The starting design was a 92-residue helical minibinder that lay with its first helix against a nuclear transport factor 2 family protein from Phenylobacterium sp.

Target sequence: MGIQENKALVERFCSFYGTSDFAAFRDMLADDLTWWINGKPHLFAGAGTMTKAQYIDMLRTNGGALEGGMTMTVVGMVAEGDRVAAELKSHAVTKAGKVYSNDYHILFELRDGKIVKVREYLDPMHGLEVFFG

Starting binder sequence: SEERRIFEEAGRLNREAQRLYMKVISGDPRDYRDEYEELRRRAEEAERRVREMVRRTRSDDPEIKYLLRESDSVINMAIKYIRKIKEELERA

Backbone model:
């Protein structure tokens, strides 16, 4: 796929965070997906590498702690070959009334119109403060 | 090393405690009573091992000093989340 098609795929993927359409999410991810999140795993349970099933399970669990959904806003993207680097911001409110508003840099690798490898960088301290604080 | 193994177990327990806490606040806490009891038992044993290791071990090796300090910090975090899970179960 070309660079513009890859950017469009990533933008479309990010739009599903605010929905309950986990089937659409699942269909955009390759079966052999690896999804890595930054951080020290001994300090932050979200950190480390997940399979497709593990990532989907994490999204469902975390979504259960939210009032409504989470919005992921694309700030900007650059692409080269089969890779897209995106800057994003999240917004959500927990059922306890805390605001979750993280900043992300996420590298997506694409294969055959699907996301196959992701390296997600965020602020783990904010995640810990909001969800576990 | 024994210190590394104790540190790694504390880290696993902290990750498991955080994950279980998320499940509990996201769903029905009563579904997780058995998982909580197993995690609590493992964490209490690990806490004893960390406390003993911190008390007994004397070393100028920076890696060992790191493992002692981080194990103490990490097991305290795990115990905090296990207490939070207990509180949620009592409210259910």
């Amino acid at each position: 796929m070309g660079i513009q098609e890859n950017k469009a795929l990533v933008e479309r993927f990010c739009s599903f965070y605010g929905t309950s359409d986990f089937a659409a999410f699942r269909d955009m991810l390759a079966d052999d997906l690896t999804w890595w999140i930054n951080g020290k795993p001994h300090l932050f349970a979200g950190a480390g590498t997940m399979t497709k099933a593990q990532y989907i399970d994490m999204l469902r669990t975390n979504g259960g702690a939210l009032e409504g959904g989470m919005t992921m806003t694309v700030v900007g993207m650059v692409a080269e070959g089969d890779r897209v680097a995106a800057e994003l911001k999240s917004h959500a409110v927990t059922k306890a009334g805390k605001v979750y508003s993280n900043d992300y840099h996420i590298l997506f690798e694409l294969r055959d119109g699907k996301i196959v490898k992701v390296r997600e960088y965020l602020d783990p301290m904010h995640g810990l403060e909001v969800f576990f604080g | 090393s024994e210190e590394r193994r104790i540190f790694e177990e504390a880290g696993r327990l902290n990750r498991e405690a955080q994950r279980l806490y998320m499940k509990v606040i996201s769903g029905d806490p009563r579904d997780y009573r058995d998982e909580y009891e197993e995690l609590r038992r493992r964490a209490e044993e690990a806490e004893r091992r960390v406390r003993e290791m911190v008390r007994r071990t004397r070393s100028d090796d920076p890696e060992i000093k790191y493992l002692l300090r981080e194990s103490d910090s990490v097991i305290n975090m795990a115990i905090k989340y296990i207490r939070k899970i207990k509180e949620e179960l009592e409210r259910a």

Binder residues Phe7, Asn14, Arg15 and Gln18 met the target loop running from Pro41 to Ala45. Binder Gln18, Tyr21 and Met22, joined by Tyr81 from helix 3, gathered around target Phe132, while binder Ile25 and Ser26 reached the target helix bearing Thr61, Gly64 and Ala65. All structures and binding effects described here were computed, so experiments might show something different.

Round 1 changed binder Ile25, which rested against target Ala65, to Leu. In this variant, the predicted interaction with the target was preserved, and the starting design was kept. Leu25 only grazed target Phe131, while binder Ser26 settled against Ala65, perhaps making up for the lost packing.

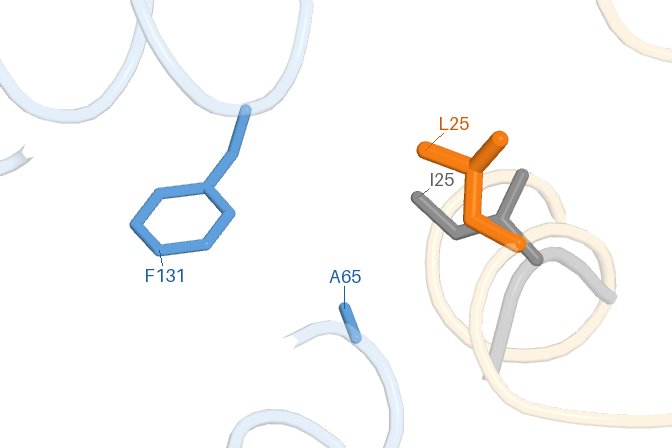
Binder Ile25 to Leu beside target Ala65 and Phe131, with the old side chain in gray, the new one in orange and target residues in blue. Only one of the repeated predictions is pictured each time, with dashes for its possible hydrogen bonds; some don't hold up in repeat predictions, and the text doesn't count them.

Round 2 changed Phe7 to His, Gly11 to Thr and Tyr21 to Met, all on helix 1. Phe7 had lain against target His42, Gly11 had skimmed it, and Tyr21 had contacted target Phe132. When modeled, the combination appeared to leave binding unaffected, and it was not carried forward. His7 and Thr11 both met His42, Met21 stayed on Phe132, and binder Arg15 gained hydrogen bonds to the target loop's backbone. These added contacts brought no clear net benefit.

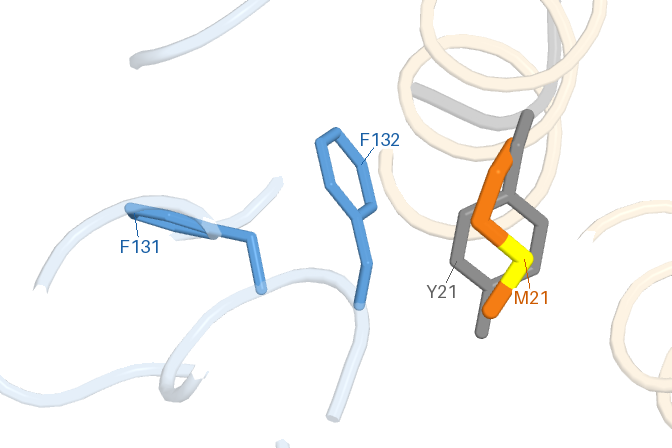
Binder Tyr21 to Met beside target Phe131 and Phe132.

Round 3 changed Ile25 to Tyr at the contact with target Ala65, along with Glu70 to Arg and Lys80 to Tyr on helix 3, where the old residues had brushed target His42 and Gly133, respectively. The variant was predicted to be strongly affinity-lowering and was dropped. It could not be placed reliably on the target. Extra bulk or the charge reversal near His42 may have been responsible.

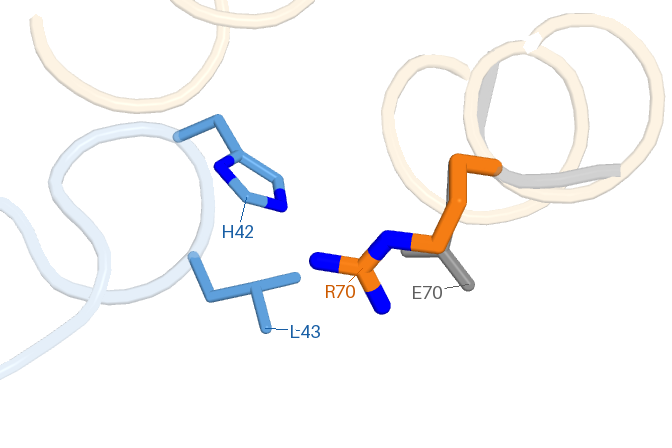
Binder Glu70 to Arg near target His42 and Leu43, with the variant superimposed on the earlier design's pose.

Round 4 changed Arg15 to Lys, Lys23 to Gln and Ile25 to Ala. Arg15 had lain across target Pro41 and Ala45, Lys23 had just reached target Thr61, and Ile25 had met target Ala65. Against the best design so far, computed binding was judged far worse. No dependable complex emerged, possibly because shorter side chains loosened the packing at two separate sites.

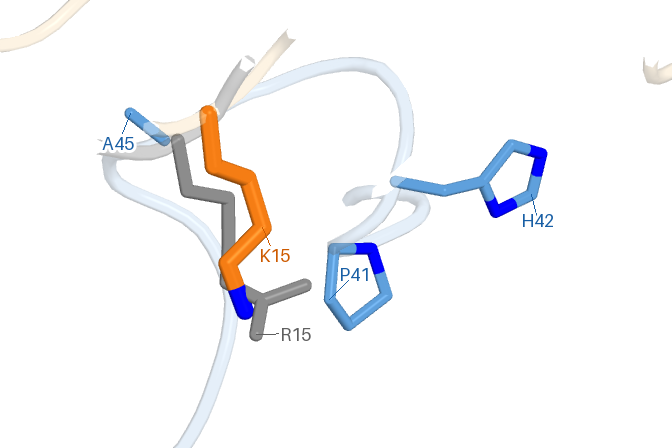
Binder Arg15 to Lys beside target Pro41, His42 and Ala45.

Round 5 changed Gly11 to Gln near target His42, Gln18 to Phe, and Ile25 to Phe at target Ala65. Gln18 had hydrogen-bonded to the backbone of target Leu43 and Ala45 while leaning on Ala45 and Phe132. In this variant, the predicted interaction was greatly weakened, and the binding position became uncertain. A phenyl ring cannot replace an amide's hydrogen bonds, which offered a plausible cause, although the other changes also added bulk.

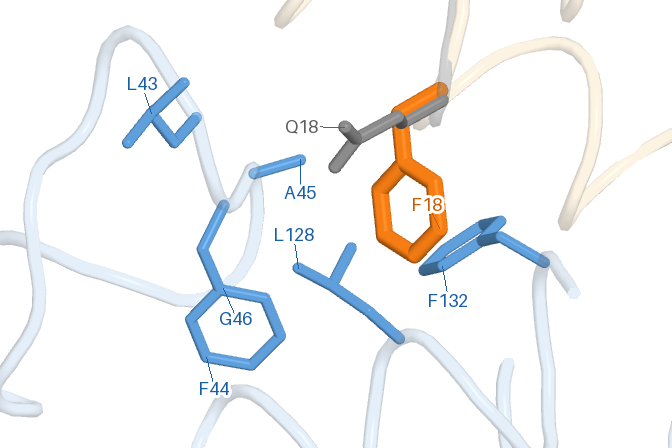
Binder Gln18 to Phe near target Leu43, Ala45 and Phe132, with the variant superimposed on the earlier design's pose.

Round 6 changed Phe7 to His at target His42, Tyr21 to Phe at target Phe132, and Ser26 to Glu. Ser26 had sat against target Gly64 and hydrogen-bonded to the backbone of Thr61 and Ala65. The modeled combination appeared to impair binding severely and gave no trustworthy arrangement. His7 had been tolerated in round 2 and Phe21 kept an aromatic ring, so suspicion fell mainly on placing a longer, charged glutamate near backbone carbonyls.

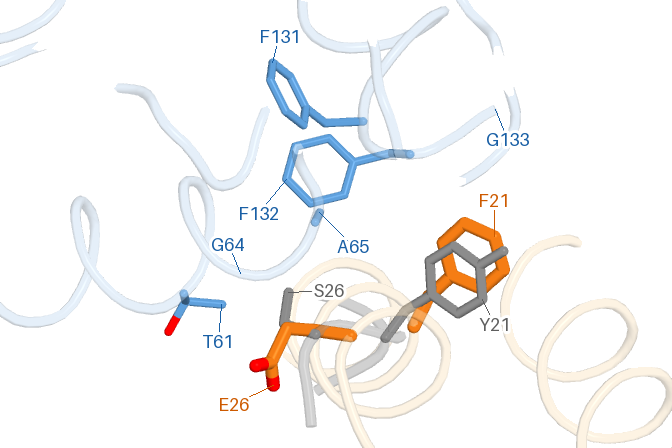
Binder Ser26 to Glu and Tyr21 to Phe, with target Thr61, Gly64, Ala65 and Phe132.

Round 7 changed Arg15 to Phe and Gln18 to Glu, both facing the target loop around Ala45, and Ser26 to Thr against target Gly64. The variant was classed as sharply affinity-lowering in the prediction. Its contacts could not be assigned. Glutamate resembles glutamine in shape but cannot donate hydrogen bonds when charged, which may have mattered alongside the other two changes.

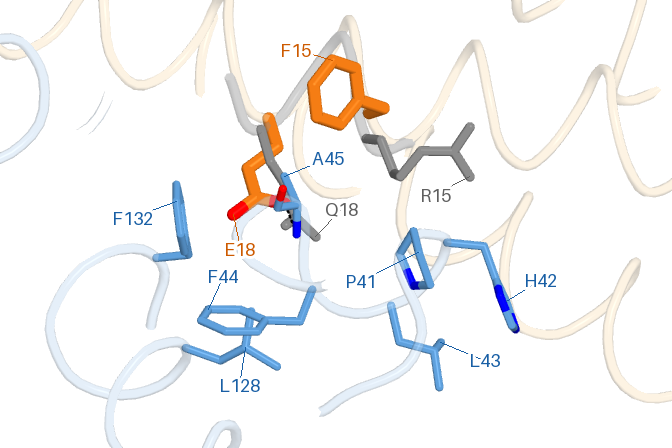
Binder Gln18 to Glu and Arg15 to Phe, with the target Pro41 to Ala45 loop and Phe132.

Round 8 changed Arg15 to Met, Glu70 to Gln and Lys84 to Trp. Arg15 had covered target Pro41 and Ala45, whereas Glu70 had only grazed target His42, and Lys84 target Phe132 and Gly133. Predicted binding was judged far worse than that of the starting design, still the best design so far. The placement was unresolved, leaving the loss of arginine's polar tip and the size of tryptophan as possible reasons.

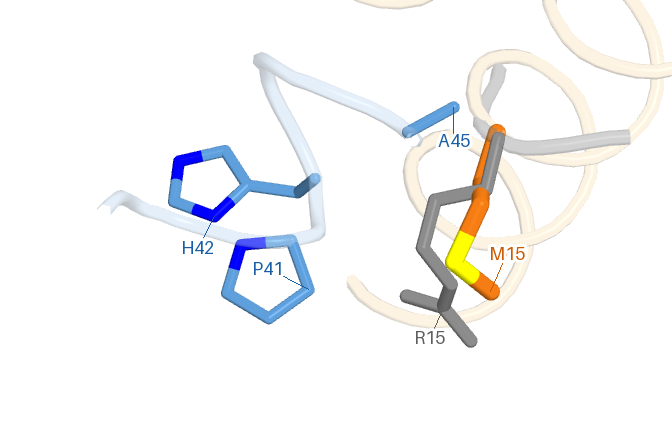
Binder Arg15 to Met beside target Pro41, His42 and Ala45.

Round 9 changed Val54 to Ile on helix 2, and Asp72 to His and Val74 to Ser on helix 3. Only Val74 had reached the target, lightly touching His42 and Leu43. In this variant, the predicted interaction was strengthened, and all three changes were carried forward. Ser74 hydrogen-bonded to the His42 backbone, binder Glu70 gained a hydrogen bond to His42, and binder Arg15 gained one to the backbone of target Pro41. A small hydroxyl group probably suited this loop's exposed backbone, although its effect was not isolated.

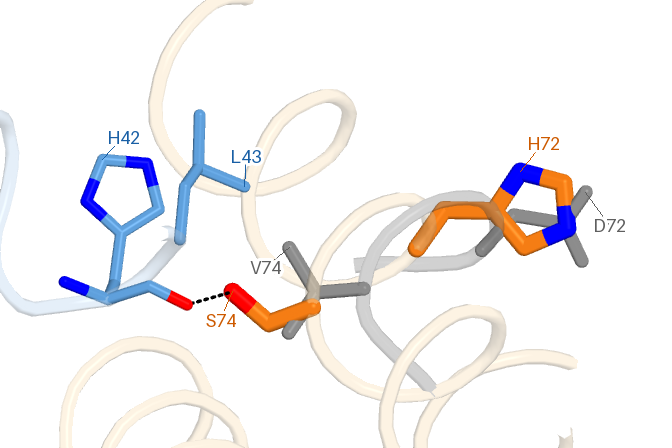
Binder Val74 to Ser and Asp72 to His, with target His42 and Leu43.

Round 10 changed only Ser73, which had been in marginal contact with target Leu43, to Lys. When modeled, this appeared to enhance binding, and the variant became the best design so far. Lys73 lay against Leu43, suggesting that its long hydrocarbon stem supplied packing that serine was too short to provide.

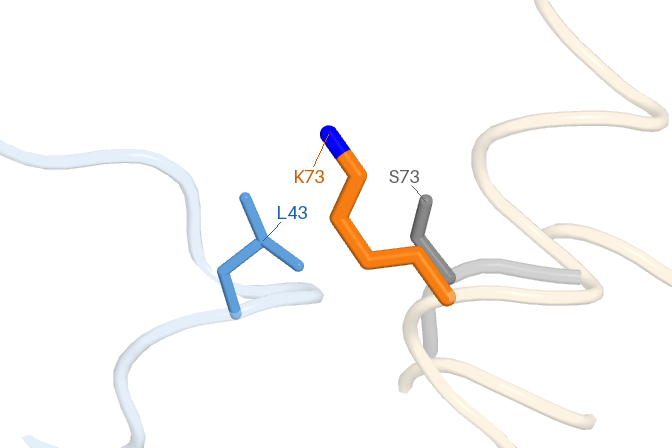
Binder Ser73 to Lys beside target Leu43.

Round 11 changed Gln18 to Met, Ile25 to Glu and Ser26 to Leu. Gln18 had bonded to the target backbone at Leu43 and Ala45, Ser26 had done so at Thr61, and Ile25 had touched target Ala65. The variant was predicted to be strongly affinity-lowering and had no well-defined position. Removing hydrogen-bonding groups at both sites was a likely contributor, as was putting a charge at a nonpolar contact.

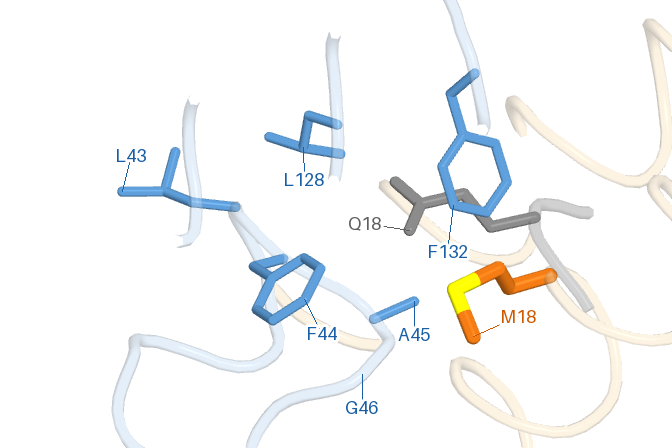
Binder Gln18 to Met near target Leu43, Ala45 and Phe132.

Round 12 repeated Ile25 to Leu at the contact with target Ala65, now with the changes from rounds 9 and 10 present. Computed binding was judged about equivalent to that of the best design so far, and Ile25 stayed. Leu25 skimmed target Gly64 and Phe131, and binder Lys84 gained a hydrogen bond to the backbone of target Gly133. As in round 1, the exact shape of this aliphatic residue seemed to matter little.

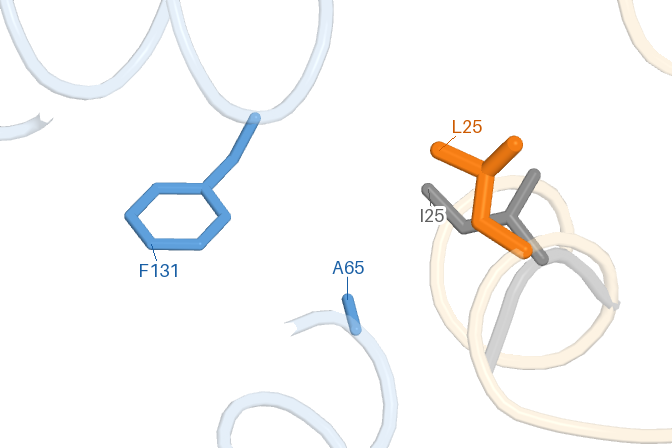
Binder Ile25 to Leu beside target Ala65 and Phe131.

Round 13 changed Glu70 to Ile, Met77 to Val and Tyr81 to Phe along helix 3. Glu70 had hydrogen-bonded to target His42, Met77 had rested on target Leu43, and Tyr81 on target Phe132. In this variant, the predicted interaction was greatly weakened, and no reliable interface was obtained. Isoleucine could not keep the hydrogen bond and valine had less reach than methionine, so helix 3 may have lost its hold on the loop.

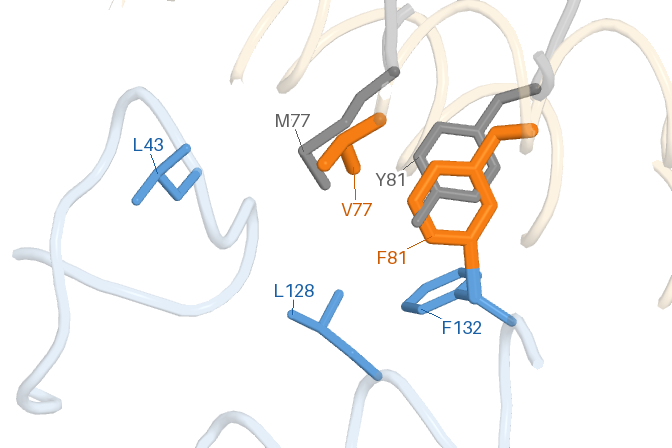
Binder Tyr81 to Phe and Met77 to Val, with target Leu43, Leu128 and Phe132.

Round 14 changed Tyr21 to Leu at the contact with target Phe132, together with Arg69 to Ala and Glu90 to Asp, helix 3 positions without persistent target contacts. The modeled combination appeared to enhance binding greatly, and all three changes were kept. Leu21 remained on Phe132, and binder Lys84 now pressed against that residue too. The more compact leucine may have allowed a closer fit around the ring, though indirect effects of Ala69 and Asp90 could not be excluded.

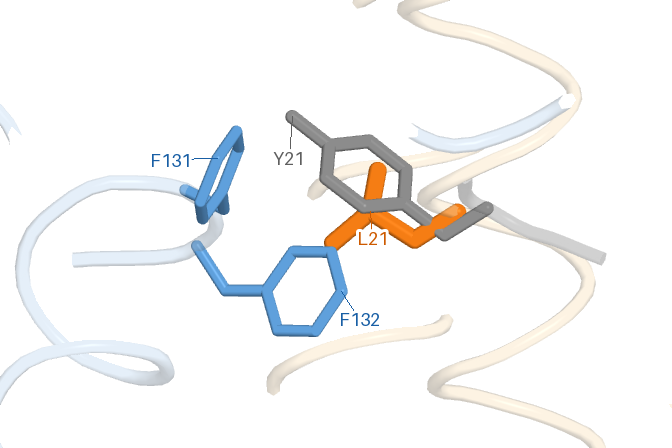
Binder Tyr21 to Leu beside target Phe131 and Phe132.

Round 15 changed Leu21 to Met, Ser74 to His and Lys84 to Leu. Leu21 and Lys84 had both contacted target Phe132, and Ser74 had bonded to the backbone of target His42. The prediction marked the variant as severely affinity-lowering and left its placement in doubt. Met21 had been tolerated in round 2, albeit in place of tyrosine, so crowding by His74 or the loss of Lys84 may have added to any cost of giving up Leu21.

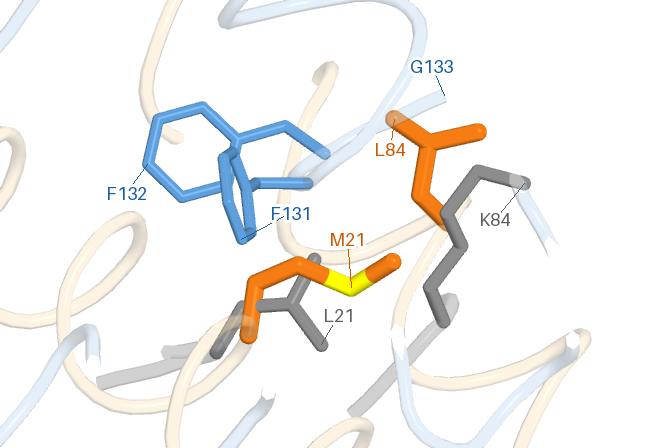
Binder Lys84 to Leu and Leu21 to Met, with target Phe131, Phe132 and Gly133.

Round 16 changed Arg19 to Leu, Glu70 to Asn and Tyr81 to Leu. Arg19 had brushed target Ala45, Glu70 had packed against and bonded to target His42, and Tyr81 had met target Phe132. Against the best design so far, predicted binding was judged far worse. Leu19 and Leu81 sat against Ala45 and Phe132, respectively, but Asn70 lost hold of the target. Binder Lys73 also lost its packing against target Leu43, and binder Arg15 left target Pro41 for the backbone of Ala45 and Ala47. The decline plausibly reflected helix 3 disengaging from the loop.

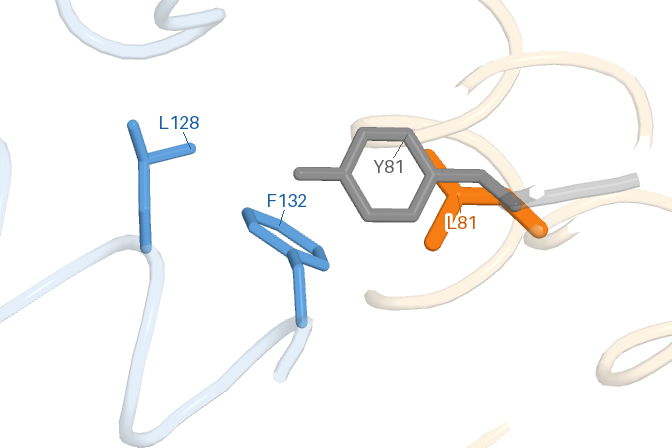
Binder Tyr81 to Leu beside target Leu128 and Phe132.

Round 17 changed only Asn14, which had hydrogen-bonded to the backbone of target His42, to Phe. In this variant, the predicted interaction was greatly weakened, and no convincing complex formed. Here the effect belonged to a single change, probably because the large ring both removed the hydrogen bond and crowded the loop.

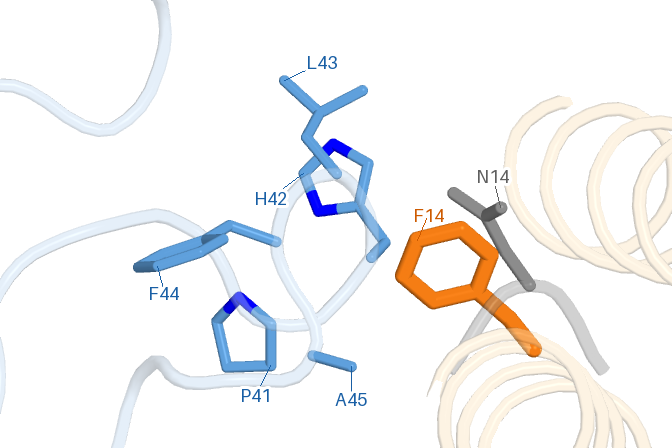
Binder Asn14 to Phe beside the target Pro41 to Ala45 loop.

Round 18 changed Arg15 to Ala, Gln18 to Phe and Tyr81 to Leu. Arg15 and Gln18 had both bonded to the target loop's backbone, and Tyr81 had leaned on target Phe132. When modeled, the combination appeared to impair binding severely, and it was discarded. Its contacts were indeterminate, but the loss of hydrogen-bond donors facing the loop again offered a likely explanation.

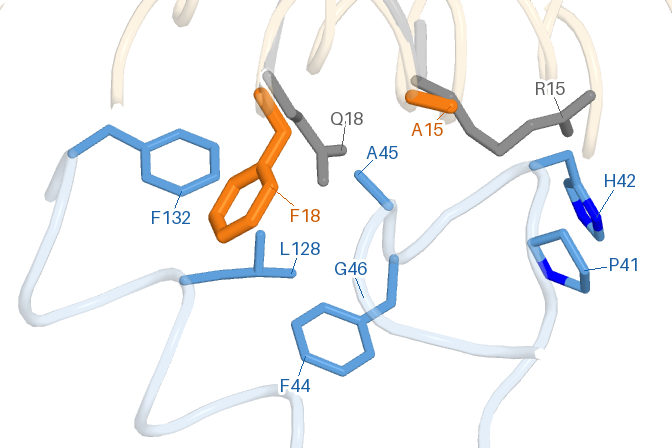
Binder Gln18 to Phe and Arg15 to Ala, with target Pro41, His42, Ala45 and Phe132.

The best design overall came from round 14 and was predicted to bind far better than the start, with a confidently modeled interface. It carried Tyr21 to Leu, Val54 to Ile, Arg69 to Ala, Asp72 to His, Ser73 to Lys, Val74 to Ser and Glu90 to Asp.

Final binder sequence: SEERRIFEEAGRLNREAQRLLMKVISGDPRDYRDEYEELRRRAEEAERRVREMIRRTRSDDPEIKYLLAESHKSINMAIKYIRKIKEELDRA

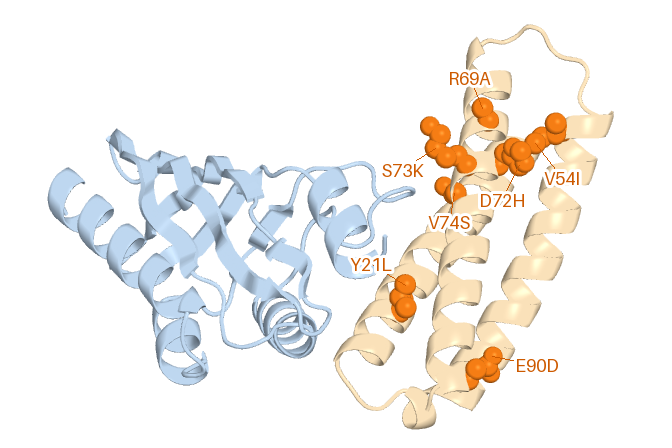
The whole final complex, with the target in pale blue, the binder in pale orange and side chains that differ from the start as orange spheres.

Taken together, the predictions favored a binder that offered hydrogen bonds to the target's Pro41 to Ala45 loop. Binder Asn14, Arg15, Gln18 and a small Ser74 engaged its backbone, and Glu70 bonded to target His42. Around these, binder Phe7 covered His42, and the long side chains of Lys73 and Met77 covered target Leu43. At target Phe132, the predictions favored a largely nonpolar surround of binder Leu21, Met22, Tyr81 and the stem of Lys84. At the target's Thr61 to Ala65 stretch, they favored a small polar Ser26 on the binder, with either Ile or Leu at position 25.

The clearest thing to avoid was a bulky nonpolar ring at binder position 14. Every variant that replaced binder Arg15, Gln18, Ser26, Glu70, Tyr81 or Lys84 was also predicted to bind far worse. Those changes always came in groups, so the predictions favored keeping these residues without establishing that each was essential.